Designing an antibody against a STAS domain protein

The antibody covers a patch of a STAS domain-containing protein from Cystobacterineae, where a strand offers backbone hydrogen bonds beside a helix. Leucines and a methionine provide a greasy surface among charged side chains.

Target: MNQVLEVRRGAASALAGAGRVETLMLEGELSEQDLLTLCDELSQRMHRGLRQVVLDLSEVGHLNYKGVKPLMARAEAFRRTGGDLKLSGLSPYLAAIFRAAGAHDAFEIYPHMNDARAAFGLARAPFV

Starting antibody: VH: QVQLQQSGPRLVRPSQTLSLTCAISGDSISNLNHAWSWIRQSPSRGLEWLGRTRYRSSWLNDYAVSVKSRITVNPDTSRNQFTLQLNSVTPEDTALYYCARAQTFRFIIPKAYFDYWGQGTLVTVSS VL: QSALTQPASVSGSPGQSITISCTGTSSDGVDLDYVNWYQQHPDKAPKVLLYEVDQRYSGVSSRFSGSKSGNTASLTISGLQAEDQADYHCSSLAGKYQIVFGGGTKLTVL

Predicted complex (target, then binder):
Amino acid sequence: MNQVLEVRRGAASALAGAGRVETLMLEGELSEQDLLTLCDELSQRMHRGLRQVVLDLSEVGHLNYKGVKPLMARAEAFRRTGGDLKLSGLSPYLAAIFRAAGAHDAFEIYPHMNDARAAFGLARAPFV
Amino acid sequence: QVQLQQSGPRLVRPSQTLSLTCAISGDSISNLNHAWSWIRQSPSRGLEWLGRTRYRSSWLNDYAVSVKSRITVNPDTSRNQFTLQLNSVTPEDTALYYCARAQTFRFIIPKAYFDYWGQGTLVTVSS
Amino acid sequence: QSALTQPASVSGSPGQSITISCTGTSSDGVDLDYVNWYQQHPDKAPKVLLYEVDQRYSGVSSRFSGSKSGNTASLTISGLQAEDQADYHCSSLAGKYQIVFGGGTKLTVL
Repeated sequence: MNQVLEVRRGAASALAGAGRVETLMLEGELSEQDLLTLCDELSQRMHRGLRQVVLDLSEVGHLNYKGVKPLMARAEAFRRTGGDLKLSGLSPYLAAIFRAAGAHDAFEIYPHMNDARAAFGLARAPFV
Repeated sequence: QVQLQQSGPRLVRPSQTLSLTCAISGDSISNLNHAWSWIRQSPSRGLEWLGRTRYRSSWLNDYAVSVKSRITVNPDTSRNQFTLQLNSVTPEDTALYYCARAQTFRFIIPKAYFDYWGQGTLVTVSS
Repeated sequence: QSALTQPASVSGSPGQSITISCTGTSSDGVDLDYVNWYQQHPDKAPKVLLYEVDQRYSGVSSRFSGSKSGNTASLTISGLQAEDQADYHCSSLAGKYQIVFGGGTKLTVL
């Protein structure tokens, strides 16, 4: 085992990210490539210890349906770490896109980003 | 190496328009990972963010509530610069004005993280 | 009034640790997960020290650290040095489209 890995485990006593929720507030119109790029960014953050993510879509005007399945796969990857990728702020238009892509049950979806953030806080109380 | 170079007049009369320019070298104003802000500093108000522009398939602008009715931030891609226009100035607008770059990621709403600043321009509003 | 409140001044002796607070109000929508810290020496532009609470900007000494608890973010400077004498500013988001700064804190090294 190399020293870098042990330092990460000891500084992950700085597993300060274990309860941390990161909210990404998106804007604009997202192409398939933008969503793939976002998925790559999310993977890099997961590698660095991020486990709990909210994607807020309330300022997104459109997204390409072909990027929805990559997002579904990314949410599943977060769940395998014990975390999740939750969504907030879907307009009826965006919800229809997610439904058409077969993603109607693929995500926890909340009206507002604060509701999604709070859902992580309610997931578990300390048992000590 | 990123550098922000400011220019513009240092004395403006009340009721006139304050105009400042920020020229960018070492980066592109249309860089999708960055946003471009104007910030001012005065003894009475400290640092005060005024507004920003950024490219997201079109140019998007946000302005501080306190100056929203008087401010315009204009990008100029051909000269790789952006300008501040603040209309109807009063002596209360006397301040040291900075331009600054904010880090973001494409399509993510920019956060308040300013890594490069211009040299500052002291603008006095006086008769 | 600023949506972020800082003490007007703090002081310390060389070698000590000091902490500067930055308190947000929930009514203004301040999100302290995005608090940043800047150092400003006289007649100079501010320089970013920390971003997103506790992330050090490239080249910033490990003597500078950040934290938050409840509605308060904190900048801690350990091993205080004479060159740390400066003004310190916090900033963050207020809602999605507003950026706010604290009033600033003057640090005096005794």

Every structure here is computed, and every verdict on binding comes from a prediction rather than a measurement. Numbering is sequential along each chain. Antibody residues are marked heavy or light, and unmarked residues belong to the target. The parent sequence is the best design so far.

1. Problem: This mutant combines heavy R to K at position 106, light Q to I at position 55 and light L to F at position 93. The arginine grazes D34 and T37, the glutamine has no steady partner, and the leucine brushes M25. Is this an upgrade? Solution: Yes, predicted binding improves, and all three mutations are kept. The lysine forms a salt bridge with D34 and the phenylalanine rests against M25, while the isoleucine stays free. Either new contact could explain the gain.

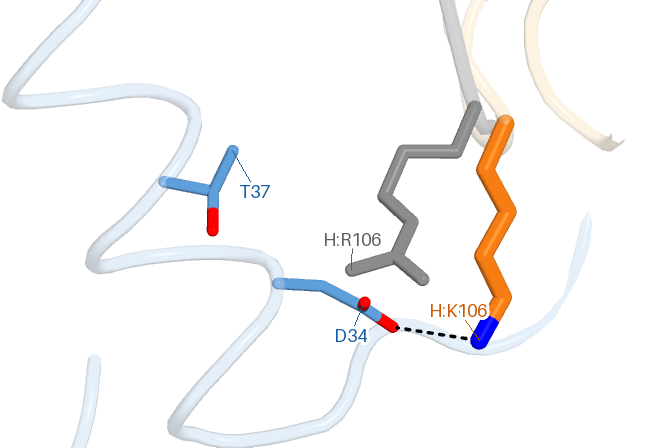
Heavy R to K at position 106 near D34 and T37, with the old side chain gray, the new one orange and target residues blue. Only one of the repeated predictions is pictured each time, with dashes for its possible hydrogen bonds; the text counts only contacts that most of the models share.

2. Problem: Next come heavy I to L at position 109, light F to Y at position 93 and light K to D at position 96. All three old residues touch M25. The isoleucine also meets E27 and E59, and the lysine bonds with D56, S58 and E59. Is this bad news? Solution: Yes, modelled binding suffers. The antibody shifts, the leucine misses E59 and the aspartate finds no partner, though the tyrosine retains M25. Reversing a charge beside two target acids is a likely cause.

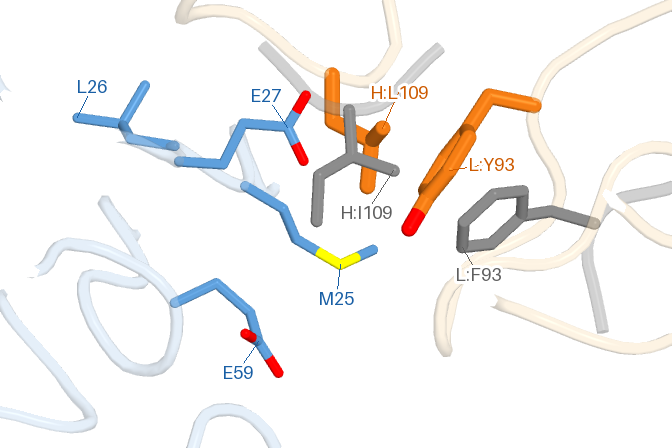
Heavy I to L at position 109 and light F to Y at position 93, with M25, E27 and E59.

3. Problem: The mutations are heavy N to V at position 33, which has no lasting contact, and light V to Q at position 53, which grazes R20. Does the antibody stick better? Solution: No, it is predicted to bind worse. The contacts stay the same and do not explain why.

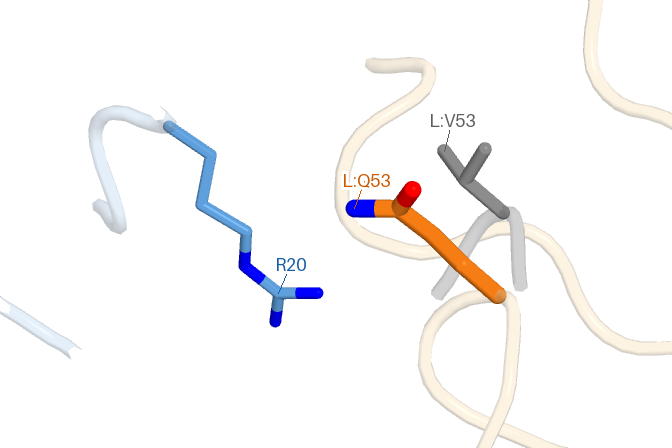
Light V to Q at position 53, beside R20.

4. Problem: Heavy I to L at position 108 reshapes a side chain that skims L24 through E27. Is it an upgrade over the parent sequence? Solution: Yes, it is a predicted upgrade and is carried forward. Leucine skims the same residues, while light-chain contacts with R20, M25 and R117 disappear. Its branching may suit the loop better, but the contacts offer no clear reason.

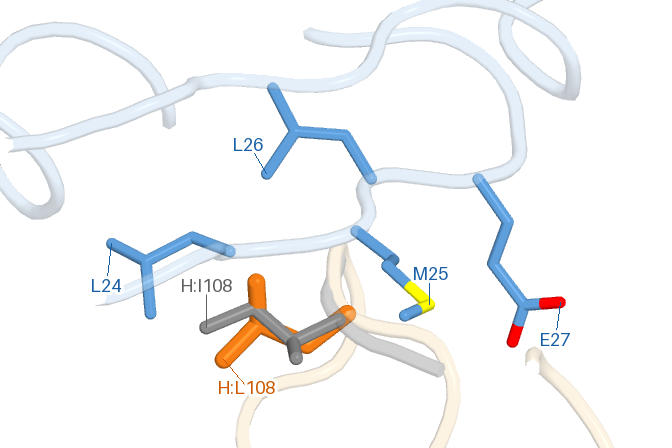
Heavy I to L at position 108, along L24 through E27.

5. Problem: Heavy P to Q at position 110 replaces a proline that just reaches E27. Does binding suffer? Solution: Yes, computed binding falls. Glutamine hydrogen-bonds to the backbone of T23 and M25, but light Y34 loses its own bond to T23. The new contacts may come at the expense of existing ones.

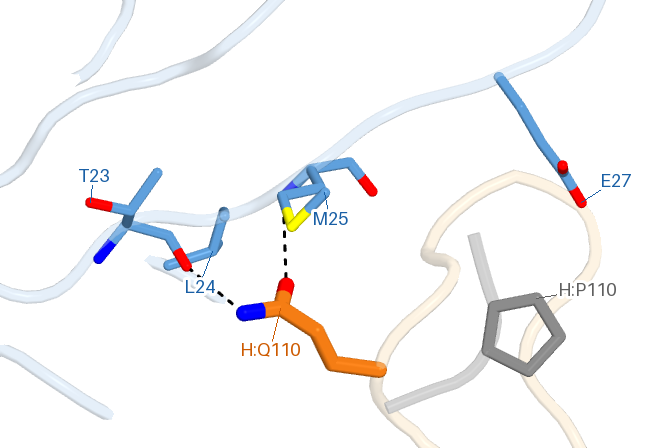
Heavy P to Q at position 110, with T23, L24, M25 and E27.

6. Problem: Heavy F to H at position 107 changes a ring lying against L30, D34, T37 and L38. Does it tighten the grip? Solution: No, predicted binding is far worse. Histidine keeps the backbone bond to E27 and adds a hydrogen bond to D34, but packing against T37 and L38 is lost as the antibody moves. This leucine-lined spot probably needs the larger, greasier ring.

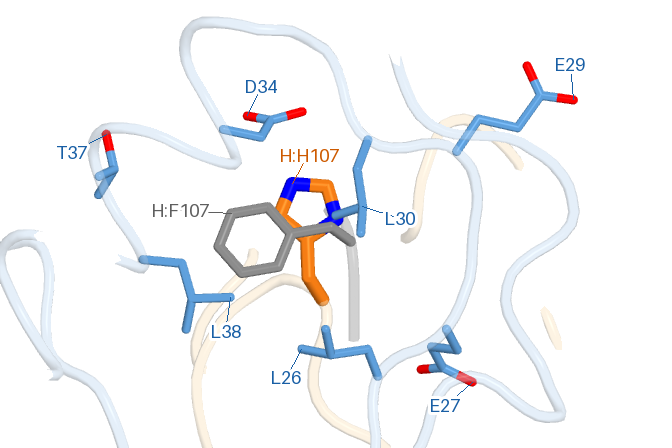
Heavy F to H at position 107, among L30, D34, T37 and L38.

7. Problem: This mutant pairs heavy L to K at position 60 with heavy F to L at position 105. The old leucine brushes E27, and the phenylalanine leans on T37 and E41. Is the pair an upgrade? Solution: Yes, modelled binding improves, and both join the parent sequence. The lysine only grazes E27, and the new leucine E41. Positive charge near an acid may help, as may reduced bulk, but their effects cannot be separated.

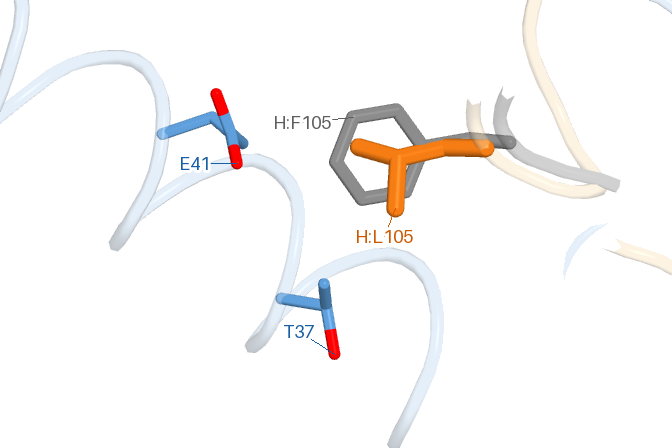
Heavy F to L at position 105, beside T37 and E41.

8. Problem: Heavy P to Q at position 110 returns in the updated parent sequence, where proline still brushes E27. Is it bad news here? Solution: No, the prediction is about neutral, and proline stays. Glutamine again bonds to T23 and M25. The antibody shifts, and heavy K60 pairs with E59 while heavy I109 releases M25 and E59, so gains and losses may cancel.

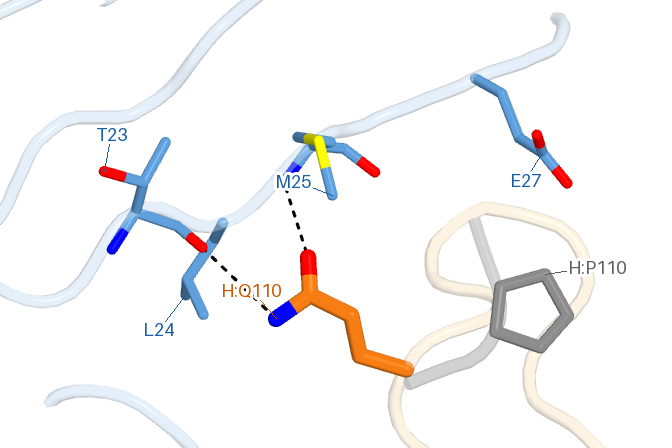
Heavy P to Q at position 110, near T23 through M25 and E27.

9. Problem: Take heavy L to D at position 105 and light K to N at position 96. The leucine grazes E41, while the lysine engages M25, S58 and E59. Does this mutant stick better? Solution: No, computed binding drops sharply. In a shifted pose, the aspartate has no stable partner and the asparagine merely brushes M113. Losing the E59 salt bridge and placing an acid near E41 could both hurt.

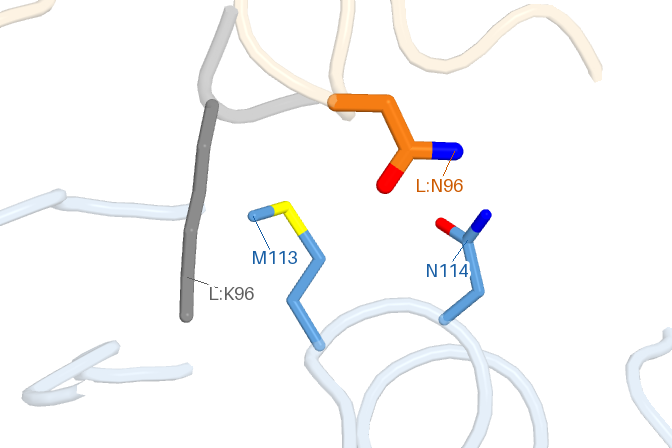
Light K to N at position 96 near M113 and N114, with the old antibody overlaid on the new pose.

10. Problem: Heavy L to I at position 108 accompanies light Y to H at position 97. The leucine skims L24 through E27, and the tyrosine just reaches E59. Is this a step up? Solution: No, it is a predicted downgrade, although histidine hydrogen-bonds to E59. Undoing the earlier gain at heavy position 108 is a plausible cause.

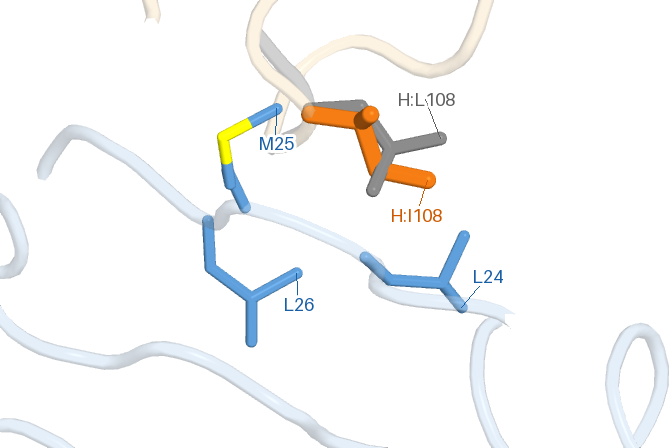
Heavy L to I at position 108, with L24, M25 and L26.

11. Problem: This mutant carries heavy R to A at position 54 and light E to P at position 52. The arginine pairs with E27, and the glutamate pairs with R45 while sitting near the like-charged E22. Is this bad news? Solution: Yes, predicted binding suffers badly. Both salt bridges vanish, the antibody moves, and proline only grazes R20. The lost bridges probably outweigh any relief from repulsion.

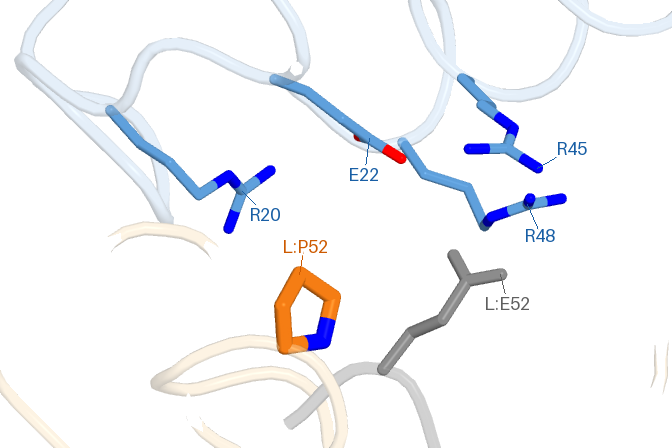
Light E to P at position 52, with R20, E22 and R45.

12. Problem: Here are heavy R to Y at position 54, light D to F at position 33 and light Y to F at position 34. The arginine pairs with E27, the aspartate touches R20, and the tyrosine meets E22 and bonds to the T23 backbone. Does binding improve? Solution: No, it is predicted to be far weaker. The new tyrosine hydrogen-bonds to E27, light F33 meets E22 and R45, and light F34 meets L24. These contacts seem poor substitutes for the salt bridge and backbone bond.

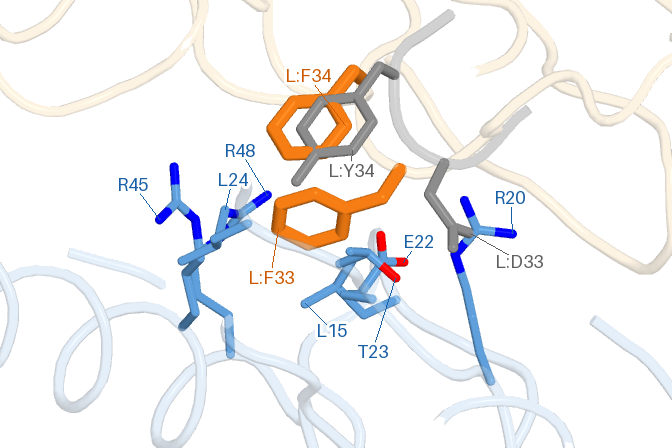
Light D to F at position 33 and Y to F at position 34, around R20, E22, T23, L24 and R45.

13. Problem: Light G to Q at position 95 adds a side chain where glycine brushes M25. Is it an upgrade? Solution: No, modelled binding declines. Glutamine finds no steady partner, and neighbouring light K96 loses M25, S58 and E59. Glycine may permit the loop shape that aims this lysine.

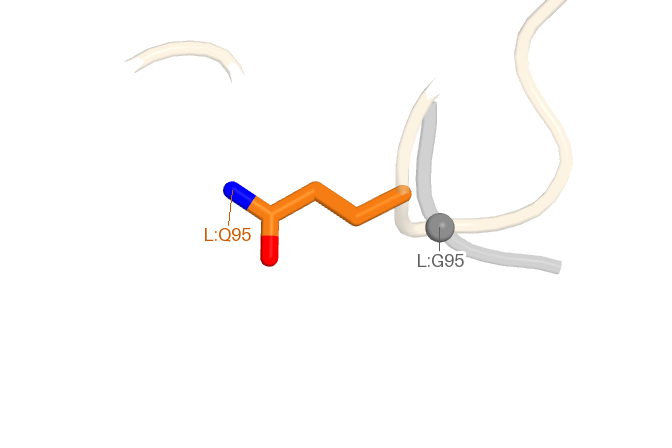
Light G to Q at position 95, with no target residue close enough to draw.

14. Problem: The mutations are heavy K to S at position 111, light D to L at position 31 and light Y to F at position 34. The lysine rests on M25, the aspartate is unengaged, and the tyrosine holds E22 and T23. Do they harm binding? Solution: Yes, the predicted loss is large. The pose changes, serine loses contact, leucine meets M25, and phenylalanine lies against T23 and L24. The missing tyrosine hydroxyl is again a suspect, though never tested alone.

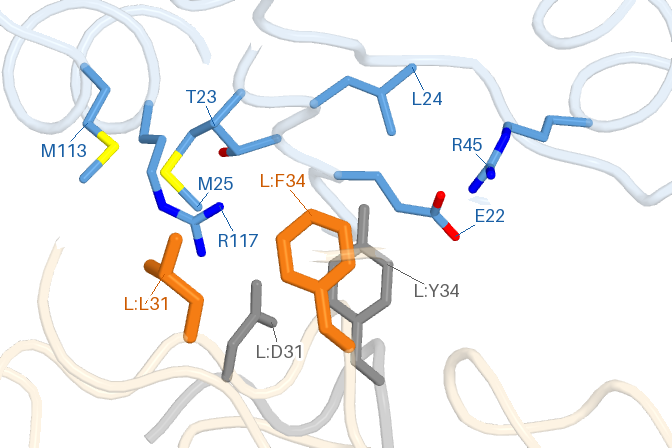
Light Y to F at position 34 and D to L at position 31, along E22 through M25.

15. Problem: Light V to G at position 30 removes a side chain with no regular target contact. Does the antibody stick better? Solution: No, computed binding stays roughly level, and valine is retained. The pose shifts, but glycine is equally unengaged, which may explain the tolerance.

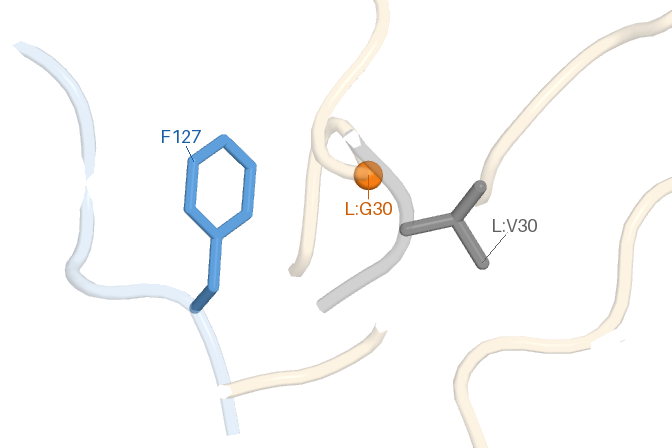
Light V to G at position 30, with F127.

16. Problem: Heavy L to N at position 105 puts an amide where leucine grazes E41. Is it an upgrade? Solution: No, it is a large predicted downgrade, despite a new hydrogen bond to E41. Together with the aspartate mutant, this suggests a preference for nonpolar side chains that the contacts alone do not explain.

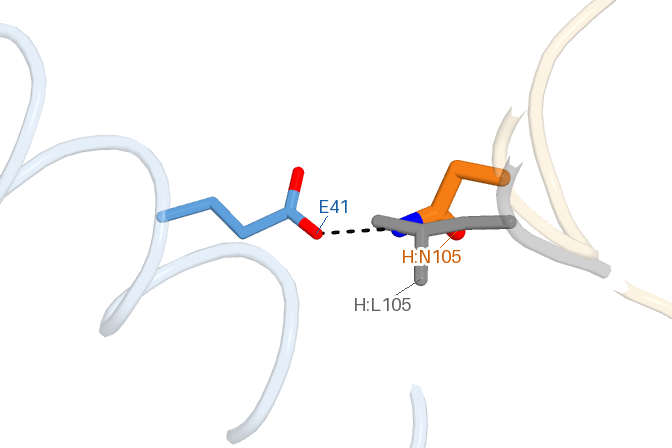
Heavy L to N at position 105, beside E41.

The best design is mutant 7, predicted to bind far better than the start, with a confidently modelled interface. It carries heavy K60, L105, K106 and L108, plus light I55 and F93.

Final antibody: VH: QVQLQQSGPRLVRPSQTLSLTCAISGDSISNLNHAWSWIRQSPSRGLEWLGRTRYRSSWKNDYAVSVKSRITVNPDTSRNQFTLQLNSVTPEDTALYYCARAQTLKFLIPKAYFDYWGQGTLVTVSS VL: QSALTQPASVSGSPGQSITISCTGTSSDGVDLDYVNWYQQHPDKAPKVLLYEVDIRYSGVSSRFSGSKSGNTASLTISGLQAEDQADYHCSSFAGKYQIVFGGGTKLTVL

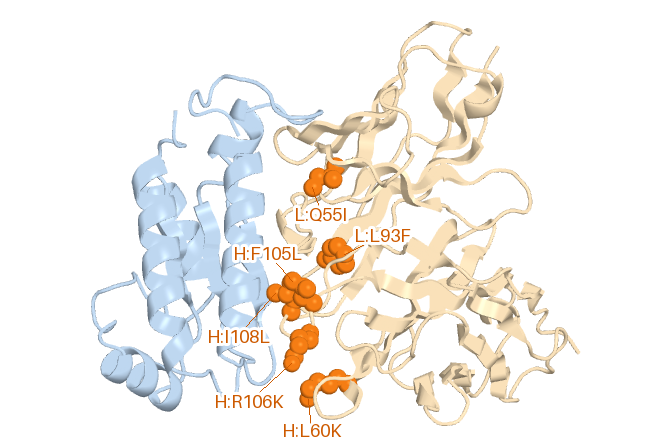
The final complex, with the target pale blue, the antibody pale orange and mutated side chains as orange spheres.

The predictions favor a heavy-chain loop that combines backbone bonds with hydrophobic packing: heavy F107 bonds to E27 and covers L30 and L38, while heavy I109 holds M25. Leucine appears to suit heavy positions 105 and 108.

Around that core, they favor complementary charges: heavy R54 and R56 at E27, heavy K106 at D34, light K96 at E59 and light E52 at R45. Light G95 and the hydroxyl of light Y34 also look worth keeping, though the evidence for the hydroxyl and the charges comes from contacts and combined mutations. The predictions discourage removing those salt bridges or making heavy positions 105 and 107 polar, even to gain a hydrogen bond.